# Changing a nanobody against quinol monooxygenase, step by step

The target was a bacterial quinol monooxygenase.

Target sequence: MSDSKLYVIARVIASIDRIEETRELMVSLLEPTRRENGCIRYDLFQNRENPAEFTFIEEWQDQASLDAHLASPHIRDAIAKLPSLFVSGPVITLYDPVS

Starting nanobody, numbered sequentially along the chain: QVQLQESGGGLVAAGGSLRLSCAASGNGRNEWTQGWYRQAPGKERELVASIIGPRIMEYADSVKGRFTISRDNAKNTVYLAMASLKPEDTAVYYCAAMYKMIHTLEPVQWRFEAYWGQGTQVTVSS

Predicted starting complex, target first:
Amino acid sequence: MSDSKLYVIARVIASIDRIEETRELMVSLLEPTRRENGCIRYDLFQNRENPAEFTFIEEWQDQASLDAHLASPHIRDAIAKLPSLFVSGPVITLYDPVS
Amino acid sequence: QVQLQESGGGLVAAGGSLRLSCAASGNGRNEWTQGWYRQAPGKERELVASIIGPRIMEYADSVKGRFTISRDNAKNTVYLAMASLKPEDTAVYYCAAMYKMIHTLEPVQWRFEAYWGQGTQVTVSS
């Protein structure tokens, strides 16, 4: 378990009047996260039909790498700001690849 | 389910101090963050200070060195000690907590929900 890769999808739905601020915050996470040990994939998408919805598609080497990510300074900063930016809380889901 | 009640606001002279309290009722054992946000007239609501998990504190730059966030787990209460208050600290202060809601029957899905207090006015006179 601890050595298995983790596939993560994280979704955030911003308040309609905070979309640009949320986008800037989410984009700011890309470079620091991609430099973390154990970050294999960290990509951000904005829903074409609902611009308030942002989705991260992530791949982590192991649980320890994901835990370190969630404790990182850039994630702590983002977490502190999220309550003022979102309508719906973040939803984070782990997946298994089917192929 | 979770309800947040702020107290401790009021009128205070510049240079003075206040302590805000935010008592949580309900089962708040799975909180991810609890913190203070403020909104001055005509401005967006902004972070003041937050506790993330058991011991990580984040502060807005404008309050570092003057404000201290702390927590009393036995009372489910978070405090904001404000010292060296300035007129620009005048705002409605809101307590908010974000809780990790765990889905049953993994695969693991974490849903985070925020709860807000009604706000308490802090007015700092020059």

All structures and binding outcomes described here were computed, and none was measured.

## Step 1: I102R, V108S, Q109T

I102R, V108S and Q109T, all in CDR3, were predicted to improve binding and gave the new incumbent. The binder's Ser108 kept the backbone hydrogen bond to target Leu94, while Thr109 kept a hydrogen bond to target Thr93 but no longer reached Val91. Position 102 had no steady contact before or after, and the binder's Trp110 lost its packing against target Ile92. These contacts do not explain the gain.

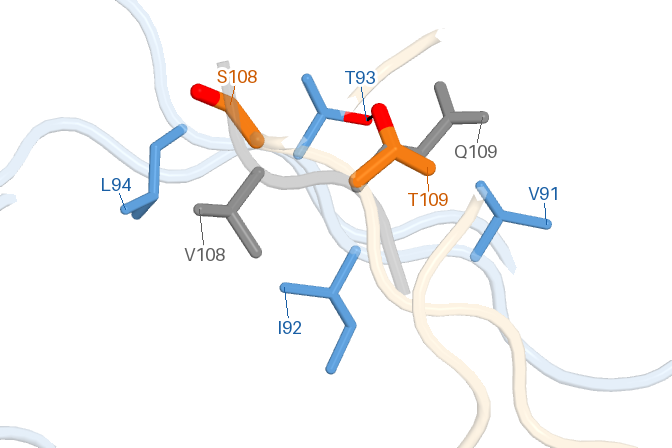
Q109T and V108S beside target Val91, Ile92, Thr93 and Leu94, with old side chains gray, new ones orange and target residues blue. Dashes in these pictures mark polar contacts in a single prediction; only those that persist from model to model count as bonds in the text.

## Step 2: I52S, I56G, W110I

With I52S, I56G and W110I, the design scored about level with the incumbent, which stayed. Shrinking the two CDR2 isoleucines removed most of their contact with target Arg76, while Ile110 preserved the backbone bond to target Ile92. Among other shifts, binder Glu58 met target Asp77 and binder Ala114 met target Pro83, perhaps offsetting the losses.

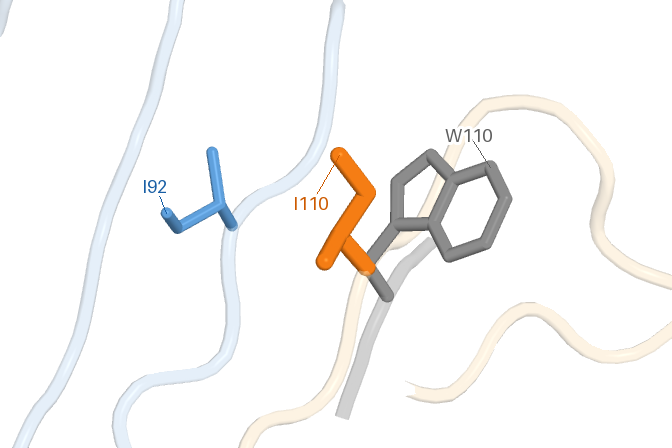
W110I beside target Ile92.

## Step 3: I52M, T109Q, R111E

Predicted affinity was far lower after I52M, T109Q and R111E. The original residues had touched target Arg76, Thr93 and Val91 respectively, but the variant could not be placed reliably. Since the starting design had accommodated Gln109, suspicion falls more on the charge reversal at 111 or on the methionine.

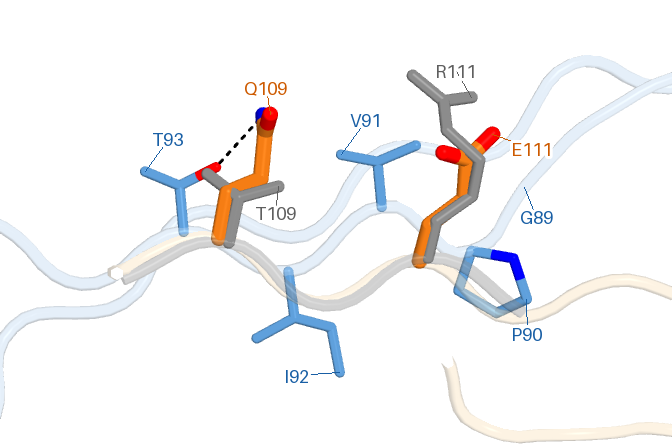
T109Q and R111E with the target stretch from Gly89 to Thr93.

## Step 4: I52L, S108R

The pair I52L and S108R scored below the incumbent. Leu52 still lay against target Arg76. Arg108 kept the backbone bond to target Leu94, added packing there and formed a salt bridge with target Asp96. The contacts leave the loss unexplained, although exposed salt bridges often repay little of the cost of desolvating their charges.

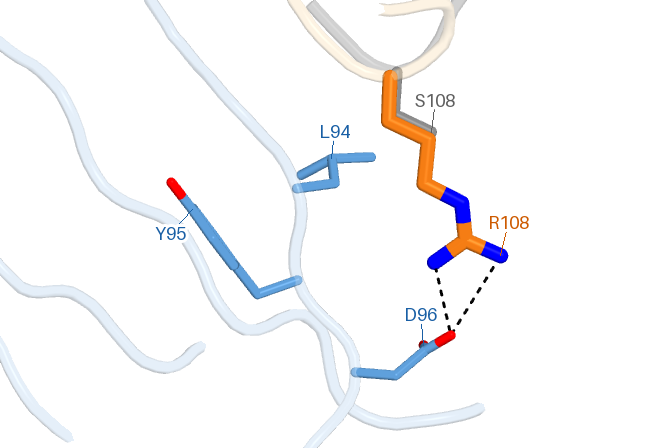
S108R beside target Leu94, Tyr95 and Asp96.

## Step 5: T33N, S108A, R111P

T33N, S108A and R111P were predicted to impair binding severely. No trustworthy arrangement of the complex emerged. In the incumbent, Arg111 rested on target Val91, within a stretch of CDR3 paired backbone to backbone with the target's strand. Proline lacks an amide hydrogen and restricts the backbone, so it may have disrupted that pairing.

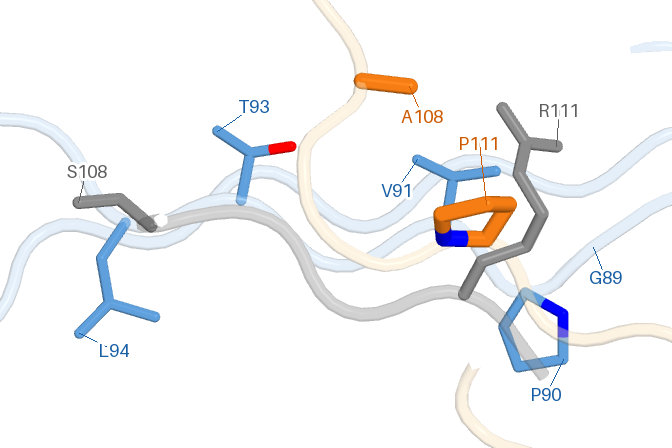
R111P and S108A with target Gly89, Pro90, Val91, Thr93 and Leu94.

## Step 6: T109R, W110H, F112K

The variant carrying T109R, W110H and F112K scored far below the incumbent, and its position on the target was uncertain. The binder's Phe112 had covered target Pro90 and Ile92, a nonpolar surface poorly suited to a lysine's charge. The other changes also put the bonds to target Thr93 and Ile92 at risk.

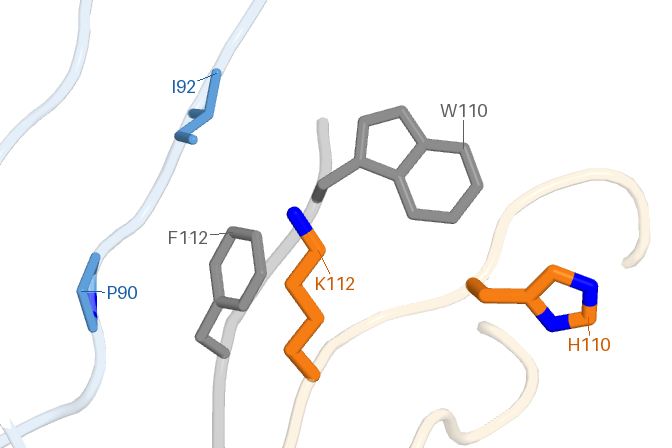
F112K and W110H near target Pro90 and Ile92, with the variant superimposed on the incumbent's pose.

## Step 7: T109W, R111I, F112S

Together, T109W, R111I and F112S gave much lower predicted affinity. There was no dependable complex to inspect. Serine could hardly replace a phenyl ring against target Pro90 and Ile92, and tryptophan brought considerable bulk to the position facing target Thr93, but no single change can be blamed.

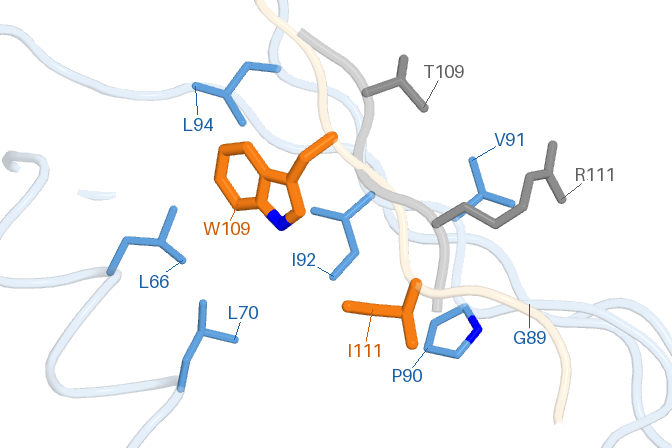
T109W and R111I with target residues including Leu70, Pro90, Val91, Ile92 and Leu94.

## Step 8: T33Q, I56V, R111P

T33Q, I56V and R111P put the score far below the incumbent's and left the binding mode unresolved. The binder's Thr33 had only grazed target Ile79, and the contact of binder Ile56 with target Arg76 had seemed dispensable in step 2. Proline at 111 was again a plausible cause, though both proline variants also carried an amide side chain at 33.

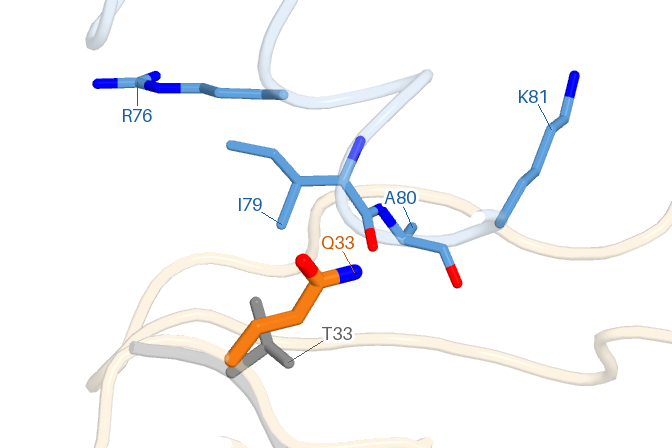
T33Q near target Arg76, Ile79, Ala80 and Lys81, with the variant overlaid on the incumbent's pose.

## Step 9: M98F, S108W, W110M

A large drop in predicted affinity followed M98F, S108W and W110M. The nanobody could not be positioned with confidence. Its flexible Met98 had fitted against target Pro83 and Phe86, where a rigid ring may fit less easily, and the other two changes altered residues whose backbones paired with target Leu94 and Ile92.

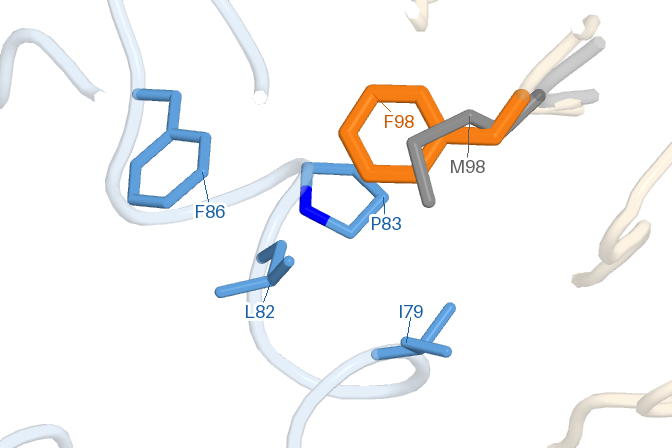
M98F with target Ile79, Leu82, Pro83 and Phe86.

## Step 10: I56W, M98R

I56W and M98R were predicted to impair binding greatly, and the complex was again poorly defined. In the incumbent's geometry, Arg98 would bring a charge against nonpolar target Pro83 and Phe86, while Trp56 might crowd target Arg76. Either could account for the loss.

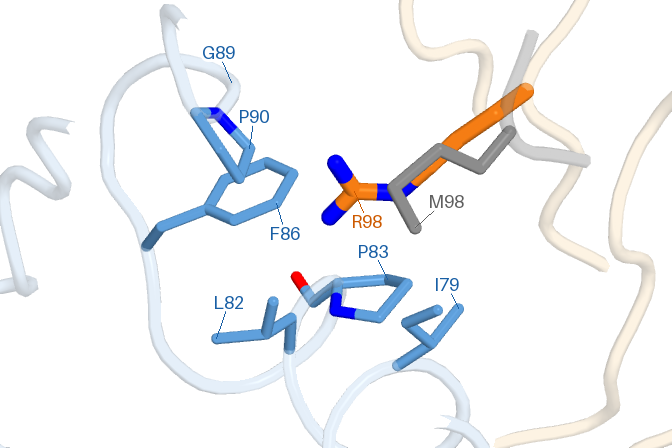
M98R near target Ile79, Leu82, Pro83 and Phe86, with the variant placed in the incumbent's pose.

## Step 11: W32Y, T33L, W110I

The combination of W32Y, T33L and W110I scored above the incumbent and replaced it. In CDR1, Tyr32 kept the contact with target Ile79, and Leu33 settled against both Ile79 and Ala80, where threonine had only brushed the former. Ile110 retained its backbone bond to target Ile92, while binder Ser50 and Glu58 lost their packing against target Ala80. Better nonpolar coverage of the helix by Leu33 is a reasonable explanation, though that change was never made alone.

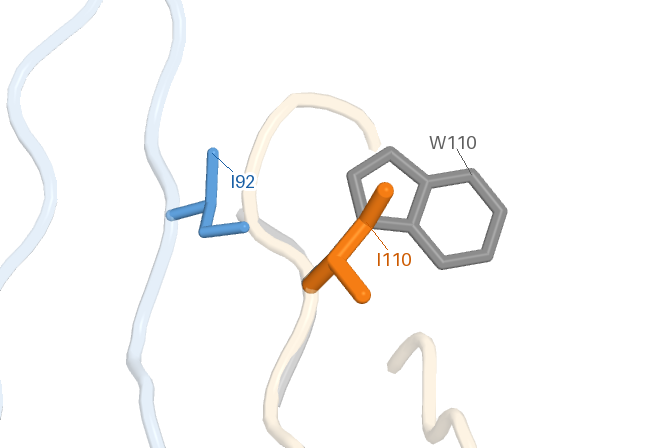
W110I next to target Ile92.

## Step 12: M98F, K100M

Predicted affinity was lower with M98F and K100M. Phe98 kept methionine's contacts with target Ile79 and Pro83 but exchanged Phe86 for Leu82, and Met100 scarcely reached target Leu70. Target Ile79 gained binder Phe112 as a partner but lost Leu33, and binder Ala114 parted from target Phe86. The ring may have disturbed its neighbors' packing.

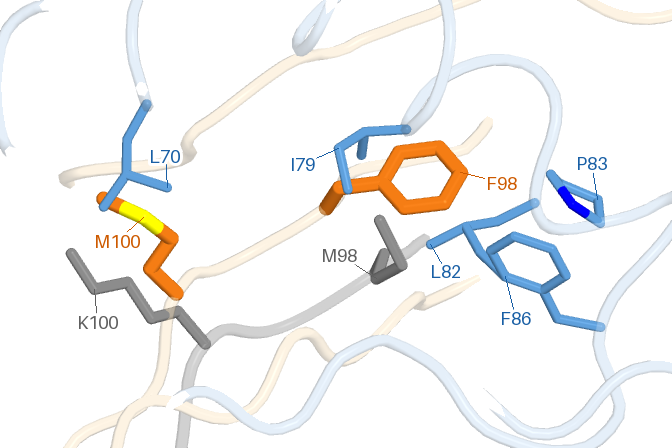
M98F and K100M with target Leu70, Ile79, Leu82, Pro83 and Phe86.

## Step 13: S108Q, T109H, R111V

After S108Q, T109H and R111V, the design scored far below the incumbent. His109 still hydrogen-bonded to target Thr93, and Val111 still met target Val91. However, Gln108 lost the backbone bond to target Leu94, and binder Met98 lost target Ile79. Fraying at the end of the strand pairing may have contributed.

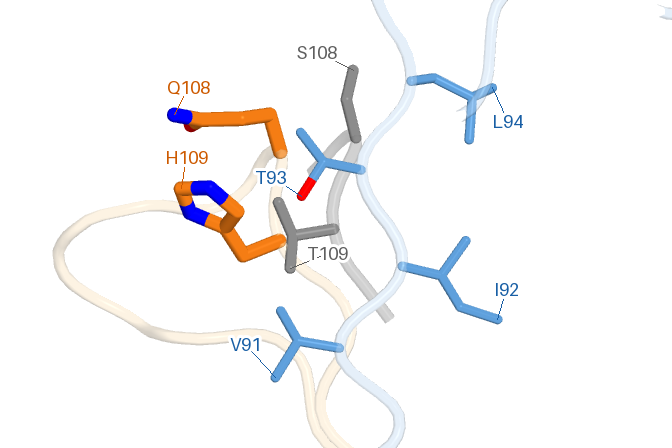
T109H and S108Q along target Val91, Ile92, Thr93 and Leu94.

## Step 14: E58S, A114R

E58S and A114R left predicted affinity essentially unchanged and were not kept. Ser58 removed a negative charge near target Asp77. Where Ala114 had touched only target Phe86, arginine lay along Pro83 and Phe86 and hydrogen-bonded to their backbones. Both changes looked favorable, so the contacts do not explain the tie.

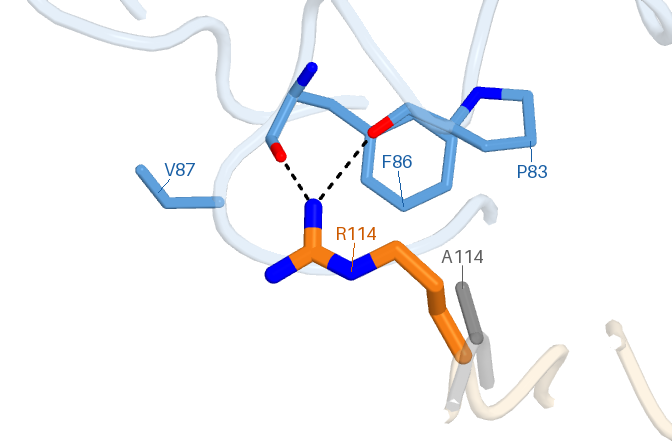
A114R beside target Pro83, Phe86 and Val87.

## Step 15: M98N, A114F

Predicted affinity was higher with M98N and A114F, and this design became the incumbent. Asn98 gave up nearly all of methionine's contacts, while Phe114 took over target Ile79 and Pro83. Binder Tyr32 gained packing against target Arg76 as Ile56 lost it, and binder Phe112 reached target Ile79 while losing its backbone bond to Pro90. The smaller residue at 98 may have made room for the ring at 114, so the gain belongs to the pair.

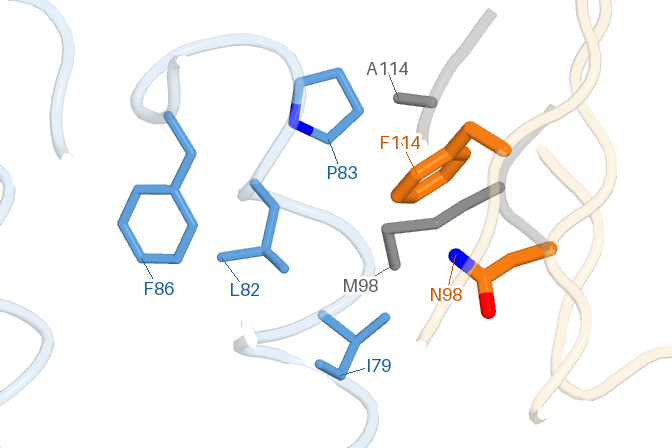
A114F and M98N with target Ile79, Leu82, Pro83 and Phe86.

## Step 16: N98F, K100M, R111V

N98F, K100M and R111V were predicted to impair binding sharply. Phe98 occupied target Ile79 and Pro83, and binder Phe114 lost both and met Gly89 instead, suggesting that the rings competed for one patch. Binder Phe112 regained its bond to target Pro90 but left Ile92. Met100 made no lasting contact, and Val111 stayed against target Val91.

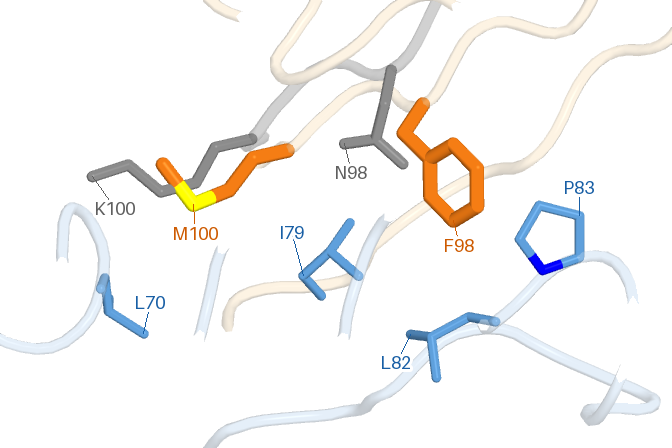
N98F and K100M with target Leu70, Ile79, Leu82 and Pro83.

## Step 17: S50D, F112L

The design with S50D and F112L scored far below the incumbent and had no reliable placement. Leucine may be unable to span target Ile79, Pro90 and Ile92 as the ring did, and Asp50 would put a charge near target Ala80, which serine had touched lightly. The two effects cannot be separated.

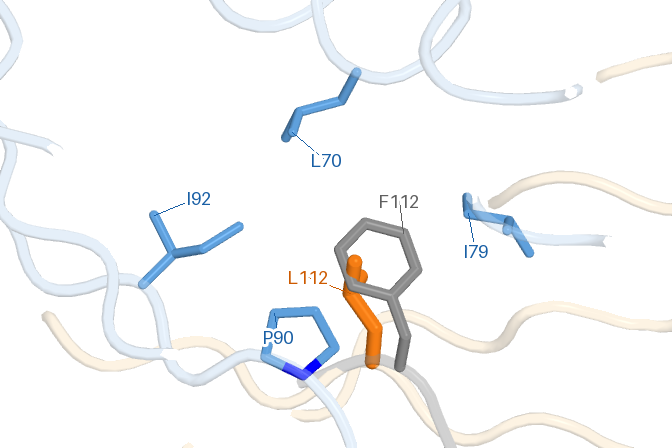
F112L with target Leu70, Ile79, Pro90 and Ile92.

## The final design

The best design came from step 15 and scored far above the start, with moderate confidence in its predicted interface. It carried W32Y, T33L, M98N, I102R, V108S, Q109T, W110I and A114F.

Final sequence: QVQLQESGGGLVAAGGSLRLSCAASGNGRNEYLQGWYRQAPGKERELVASIIGPRIMEYADSVKGRFTISRDNAKNTVYLAMASLKPEDTAVYYCAANYKMRHTLEPSTIRFEFYWGQGTQVTVSS

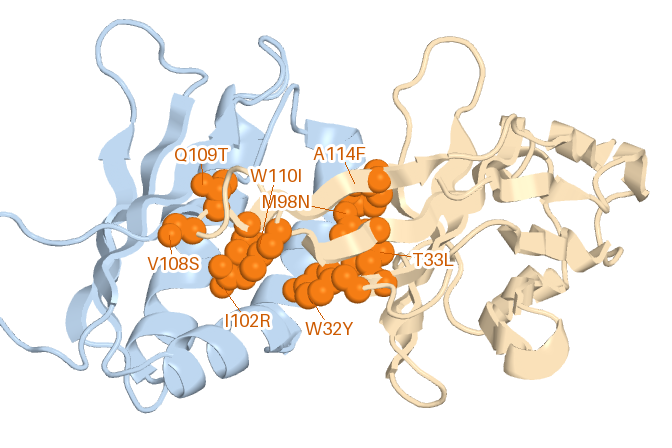
The final complex, with the target pale blue, the binder pale orange and side chains that differ from the start as orange spheres.

## What this target wants from a binder

The predictions favor a CDR3 that pairs with the target's strand, through backbone bonds from binder 108 to Leu94 and from binder 110 to Ile92. Serine suited 108, threonine at 109 hydrogen-bonded to target Thr93, and either tryptophan or isoleucine served at 110. They also favor keeping binder Arg111 against target Val91 and binder Phe112 across target Ile79, Pro90 and Ile92. Every variant replacing either scored far lower, though always with other changes present.

On the target's helix, the predictions favor nonpolar cover for Ile79, Ala80 and Pro83. The binder supplied it with aromatic residues at 32 and 114, leucine at 33, and framework Tyr37, Leu47 and Trp116, with Tyr37 also bonding to the Ala80 backbone and a modest asparagine at 98 accompanying Phe114.

Judging from combined changes, the predictions argue against phenylalanine or arginine at binder 98, large residues at 108, proline in the paired stretch, and charge facing the nonpolar patches. Added salt bridges or hydrogen bonds were no guarantee of higher predicted affinity.